The site on this phosphopantetheine-binding protein mixes two kinds of chemistry. Its mostly helical surface places aspartates and small polar residues among valines and methionines, so a binder has to cover hydrophobic patches without leaving the polar groups beside them unpaired. All structures and binding effects here are model predictions, and experiments might show otherwise.

Target sequence: MDDAVLTAIRGSVLVVLPEVDPDRVTEDVSLTDLGANSIDRVDVVTMTMDELGISLSVTDFADVSDIGSLARLLRRHTP

Starting nanobody (VHH): QVQLQESGGGLVQAGGSLRLSCAASGNTFSIVVMGWYRQAPGKEREFVAAIGRGGGSFYADSVKGRFTISRDNAKNTVYLQMNSLKPEDTAVYYCASNFGKYWGQGTQVTVSS

Residues are numbered sequentially along each chain, not by an antibody scheme. At the start, the nanobody's CDR2 runs from the target's Asp50 along its Ser55–Val58 stretch, while CDR1, CDR3 and several framework residues meet the helix bearing target Ile39, Asp43, Thr46 and Met47. Every change is in the nanobody, and each candidate is built on and compared with the parent, the best design up to that point.

## Candidate 1: Phe58→Trp

Phe58, in CDR2, lies against target Val42, Val45, Met49, Leu56, Ser57, Val58 and Phe61. With tryptophan, the nanobody is expected to be a much weaker binder. No reliable pose emerges, perhaps because the larger indole does not fit this hydrophobic hollow.

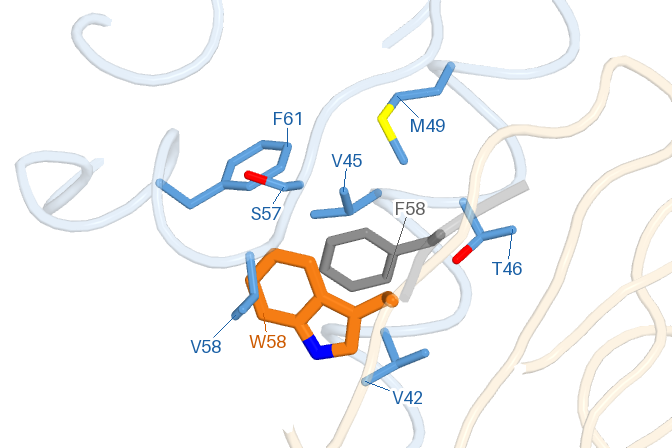
Phe58→Trp near target Val42, Val45, Met49 and Phe61, with the old side chain gray, the new one orange and target residues blue. Here and below, any dashes link polar atoms that lie close in one sampled model; the discussion ignores those that don't recur across predictions.

## Candidate 2: Gly52→Leu

Gly52, also in CDR2, only grazes target Thr46 and Asp50. Leucine sharply reduces predicted binding, and the model cannot place the nanobody with confidence. The loop may pass too close to the helix to admit a side chain, or need a backbone shape that favors glycine.

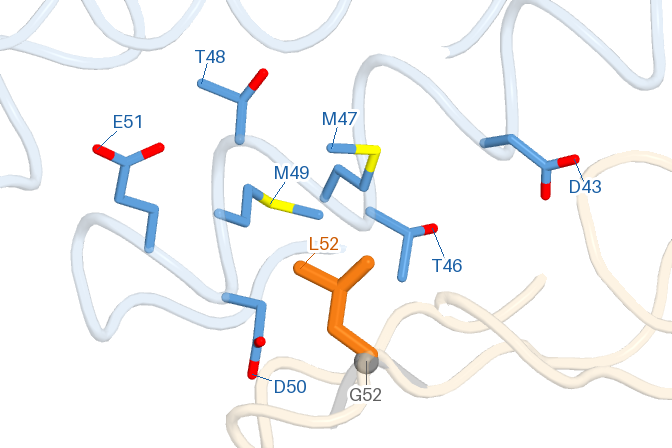
Gly52→Leu overlaid on the parent's pose, near target Thr46, Met47 and Asp50.

## Candidate 3: Gly55→Arg

The backbone of CDR2's Gly55 hydrogen-bonds to target Asp50. Predicted binding is essentially unchanged with arginine, and the parent stays. The backbone bond survives, but no salt bridge appears, suggesting that the new side chain is tolerated without being used.

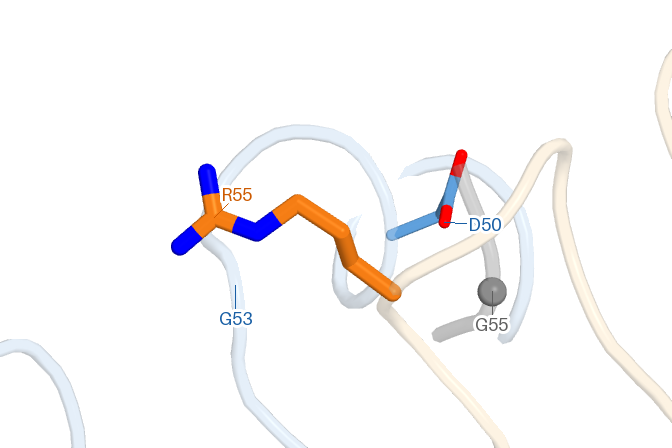
Gly55→Arg beside target Asp50 and Gly53.

## Candidate 4: Ile51→Leu

Ile51, in CDR2, makes marginal contact with target Thr46. Its isomer leucine gives a far poorer predicted binder with no dependable pose. So small a contact does not explain this; isoleucine's shape may instead support the loop from within the nanobody.

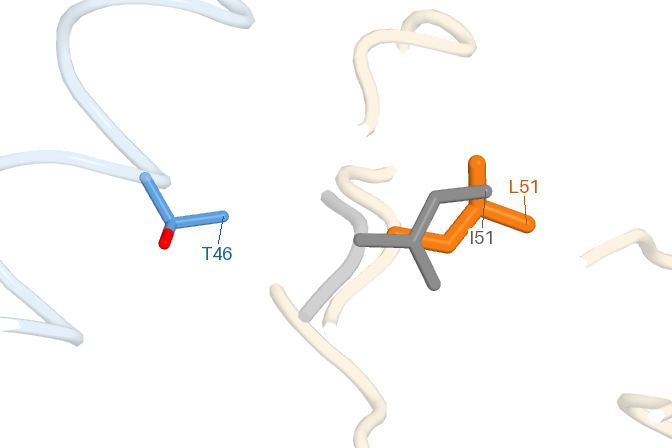
Ile51→Leu with target Thr46.

## Candidate 5: Ala50→Leu

The methyl group of CDR2's Ala50 rests on target Thr46. Predicted binding is greatly reduced with leucine, and the docking becomes uncertain. Alanine probably fills the available space already, so a longer side chain would push the helix away.

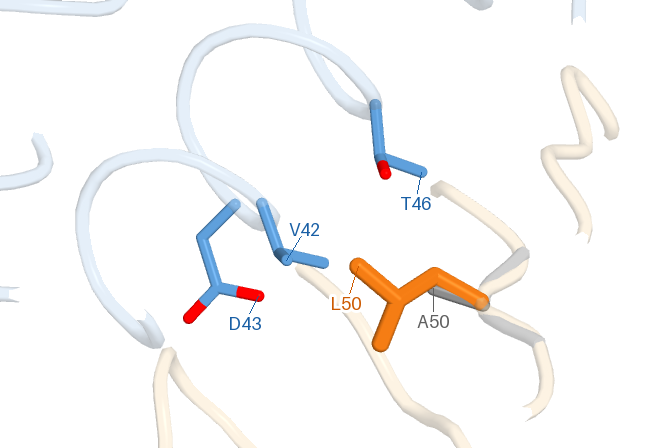
Ala50→Leu overlaid on the parent's pose, near target Val42, Asp43 and Thr46.

## Candidate 6: Gly56→His

Gly56 is another CDR2 residue whose backbone bonds to target Asp50. The histidine version is expected to be a weaker binder. Without a trustworthy pose the cause is unclear, though the polar imidazole may be a poor match for its surroundings.

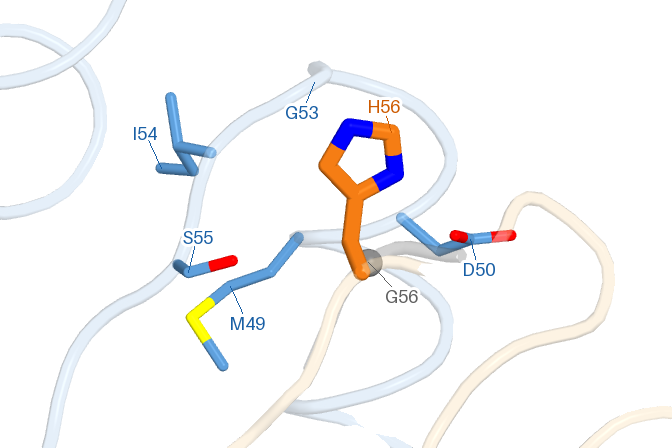
Gly56→His near target Met49, Asp50, Gly53, Ile54 and Ser55.

## Candidate 7: Ile51→His

Here Ile51, with its light touch on target Thr46, becomes a polar aromatic residue. The result is a much poorer predicted binder that the model cannot dock reliably. Together with leucine, this suggests a structural role for isoleucine that its target contacts do not reveal.

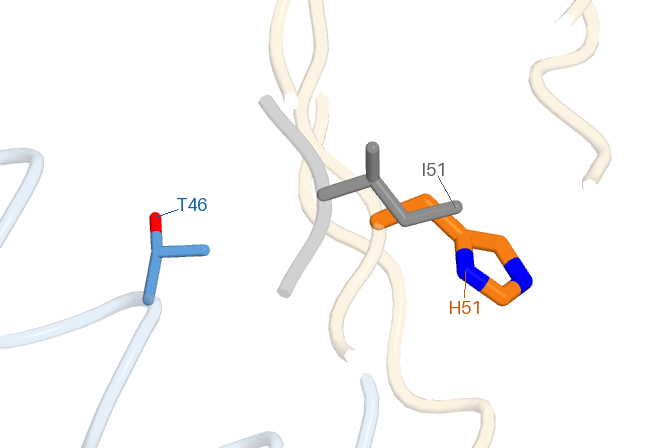
Ile51→His with target Thr46.

## Candidate 8: Gly54→Tyr

Gly54, in CDR2, meets target Asp50 through a backbone hydrogen bond. Tyrosine improves predicted binding, and this candidate becomes the parent. The bond remains, and the new side chain also lies against Asp50. The benefit likely comes from adding contact surface while preserving the polar anchor.

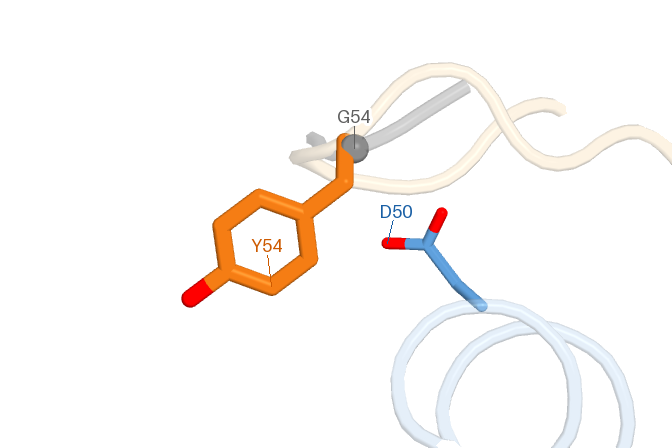
Gly54→Tyr beside target Asp50.

## Candidate 9: Gly52→Leu

This change is now made with Tyr54 present, and Gly52 still just brushes target Thr46 and Asp50. Predicted binding is again greatly reduced, with no credible pose. The nearby tyrosine apparently does nothing to accommodate leucine.

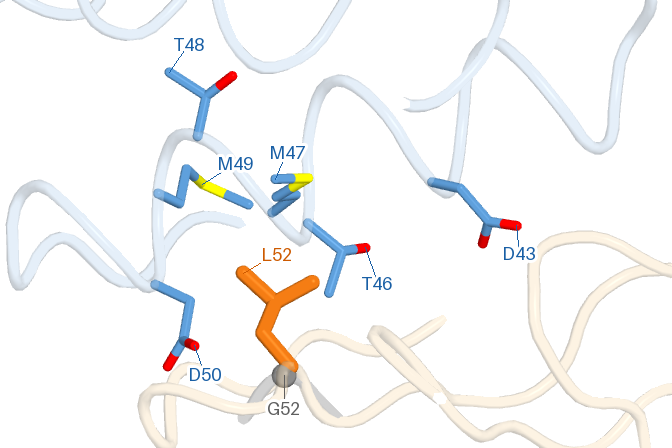
Gly52→Leu overlaid on the Tyr54 parent's pose, near target Thr46, Met47 and Asp50.

## Candidate 10: Val33→Thr/Gly52→Asn

Val33, in CDR1, sits against target Asp43, Thr46 and Met47, while Gly52 skims Thr46 and Asp50. The pair is expected to make a far weaker binder, and its placement is unresolved. Both changes bring polar groups close to the helix, but this candidate cannot separate their effects.

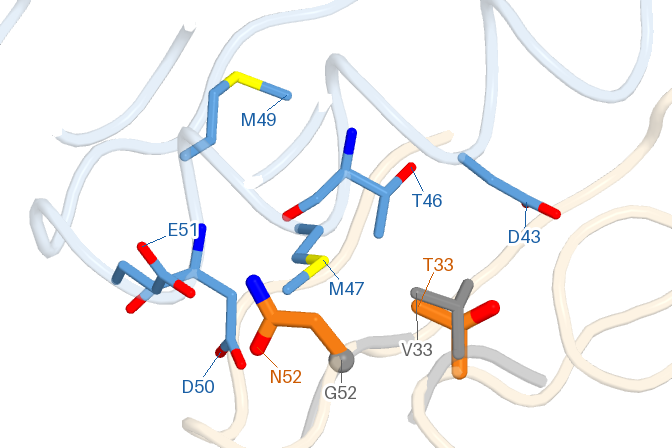
Val33→Thr/Gly52→Asn overlaid on the parent's pose, near target Asp43, Thr46, Met47 and Asp50.

## Candidate 11: Ala50→Ile/Tyr59→Arg

Ala50 contacts target Thr46, and CDR2's Tyr59 pairs backbone to backbone with target Val58. Changing both leaves a much poorer predicted binder without a settled pose. Crowding at position 50 would fit the leucine result, although arginine may also contribute.

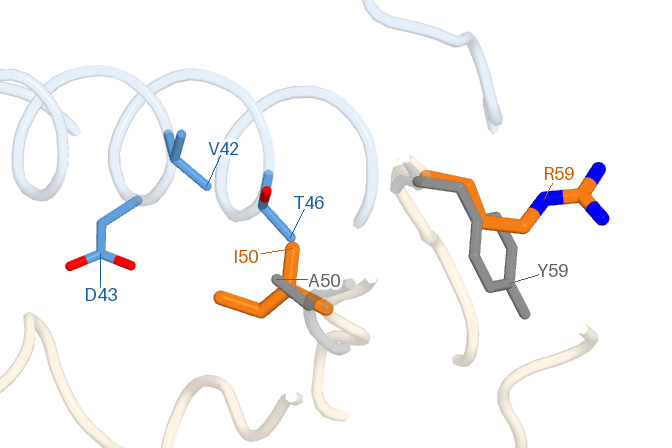
Ala50→Ile/Tyr59→Arg, with target Val42, Asp43 and Thr46.

## Candidate 12: Ala50→Met/Ser57→Ile

Ala50 rests on target Thr46, and in this parent CDR2's Ser57 only lightly meets target Ser55 and Leu56. Predicted binding is heavily reduced, and no convincing complex forms. Even flexible methionine may be too large at position 50, but the loss cannot be assigned to either change alone.

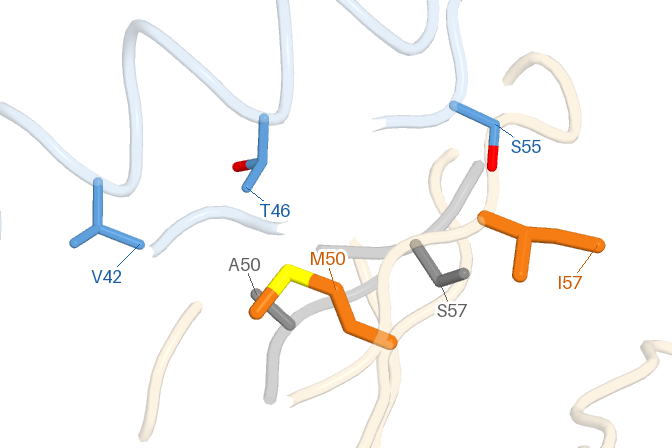
Ala50→Met/Ser57→Ile near target Val42, Thr46 and Ser55.

## Candidate 13: Val33→Thr

Made alone, this change swaps a methyl for a hydroxyl where Val33 meets target Asp43, Thr46 and Met47. The candidate is expected to be a much weaker binder and has no reliable pose. Since the two residues are similar in shape, the likely cost is burying a hydroxyl without a good partner. This change could by itself account for candidate 10.

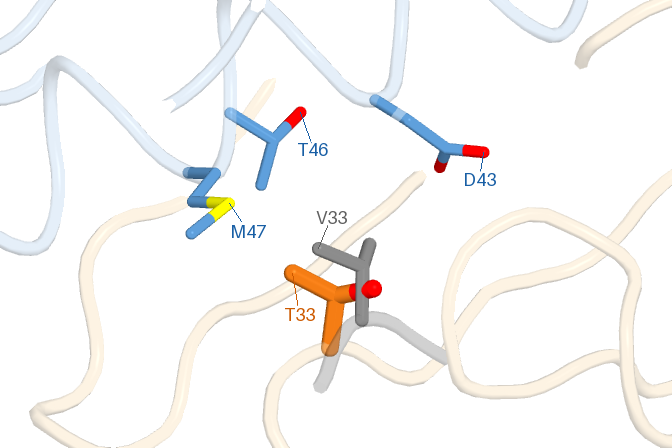
Val33→Thr against target Asp43, Thr46 and Met47.

## Candidate 14: Tyr59→Asp

Tyr59 engages the target through its backbone bond to Val58. Aspartate gives a better predicted binder, which becomes the parent.

Asp59 pairs with the backbones of both target Leu56 and Val58. Nanobody Ser57 also gains a backbone bond to Leu56, and framework Asp61 now touches target Val58. In exchange, nanobody Phe58 loses contact with Leu56, and Asp61 loses its hydrogen bond to target Ser57. The gain may reflect better alignment of the two backbones more than the added charge.

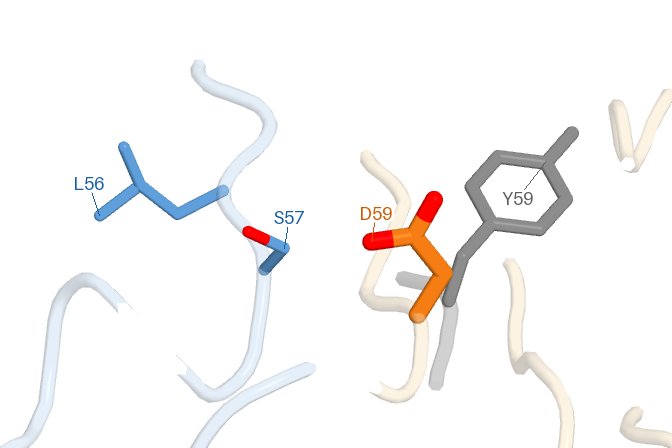
Tyr59→Asp beside target Leu56 and Ser57.

## Candidate 15: Phe99→His

Phe99, in CDR3, covers target Val15, Val16 and Asp43, and its backbone bonds to Asp43. With histidine, predicted binding is about the same, so the parent is kept. His99 gives up Val15 but adds a hydrogen bond to Asp43, plausibly an even trade of hydrophobic for polar contact.

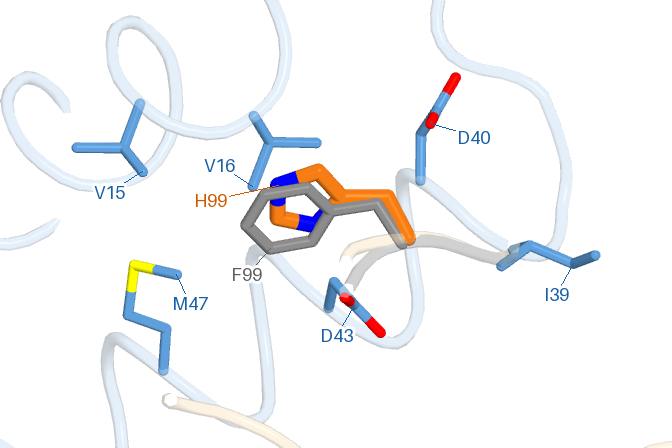
Phe99→His near target Val15, Val16 and Asp43.

## Candidate 16: Gly52→Ala/Ser57→Val

Gly52 lies just within reach of target Thr46 and Asp50. Nanobody Ser57 hydrogen-bonds to target Ser55 through backbone and side chain, and pairs with the Leu56 backbone. This candidate is a far poorer predicted binder, with an uncertain pose. Even a methyl may be too much at position 52, or the serine may be missed; the changes are not tested apart.

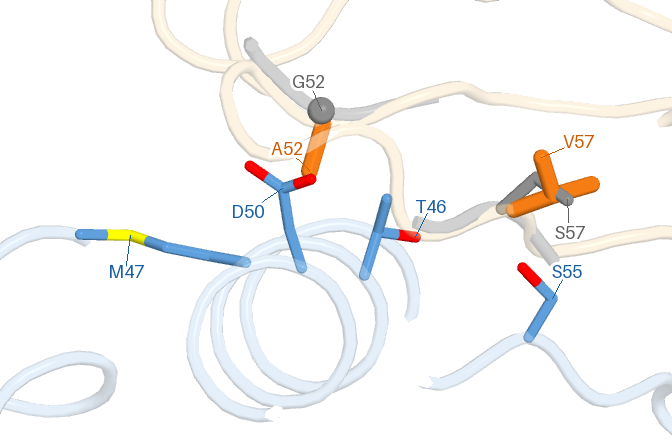
Gly52→Ala/Ser57→Val overlaid on the parent's pose, near target Thr46, Met47, Asp50 and Ser55.

## Candidate 17: Gly56→Phe/Phe58→Leu

Gly56 offers a backbone bond to target Asp50, while Phe58 contacts target Val42, Val45, Met49, Ser57, Val58 and Phe61. The combination is expected to be a stronger binder and is carried forward.

Phe56 keeps the backbone bond and spreads over target Asp50, Gly53 and Ile54. Leu58 lets go of Val42 and Val45 but retains the rest. Nanobody Ser57 loses its side-chain bond to target Ser55, Asp61 its contact with target Val58, and Phe99 its backbone bond to target Asp43. The new ring's packing may outweigh these losses, or leucine may let the loop seat better; neither change can be credited alone. Given the histidine result, position 56 seems able to hold a ring, depending on its chemistry or its neighbors.

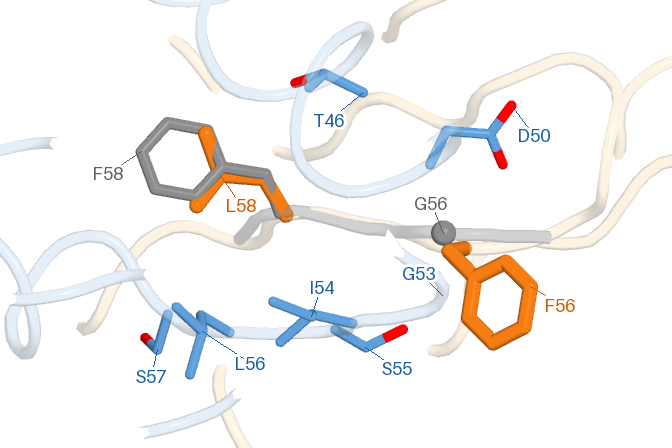
Gly56→Phe/Phe58→Leu near target Asp50, Gly53, Ile54 and Ser57.

## The resulting design

The best design carries Gly54→Tyr/Gly56→Phe/Phe58→Leu/Tyr59→Asp, all in CDR2. It is a much better predicted binder than the starting nanobody, and its interface is modelled with confidence.

Final sequence: QVQLQESGGGLVQAGGSLRLSCAASGNTFSIVVMGWYRQAPGKEREFVAAIGRYGFSLDADSVKGRFTISRDNAKNTVYLQMNSLKPEDTAVYYCASNFGKYWGQGTQVTVSS

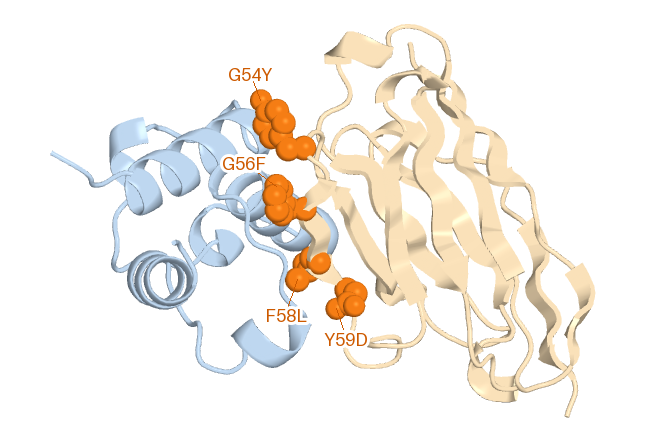
The whole final complex, with the target pale blue, the nanobody pale orange and the side chains that differ from the start as orange spheres.

## What this target wants

The predictions favor a close, nonpolar fit against the target's Asp43–Met47 face, with nanobody Val33 and Ala50 on Thr46, Gly52 alongside and Ile51 probably supporting the loop. Around this center, nanobody Tyr37 and Trp103 cover target Ile39, and Phe47 covers target Val42 and Val58. Position 99 accepts either phenylalanine or histidine.

Target Asp50 is held by the backbone of nanobody residues 53–56. Tyrosine is favored at 54, as is phenylalanine at 56 when paired with Leu58, while arginine at 55 adds nothing evident. Position 58 suits leucine or phenylalanine against target Met49, Val58 and Phe61. Nanobody Ser57 and Asp59 pair with the target's Ser55–Val58 backbone, and Asp59 also bonds to target Ser57 in the final model.

The predictions argue against enlarging nanobody positions 50 or 52, replacing Ile51, and placing threonine at 33, histidine at 56 or tryptophan at 58. Hydrophobic replacements for nanobody Ser57 also warrant caution, though they appear only alongside other suspect changes.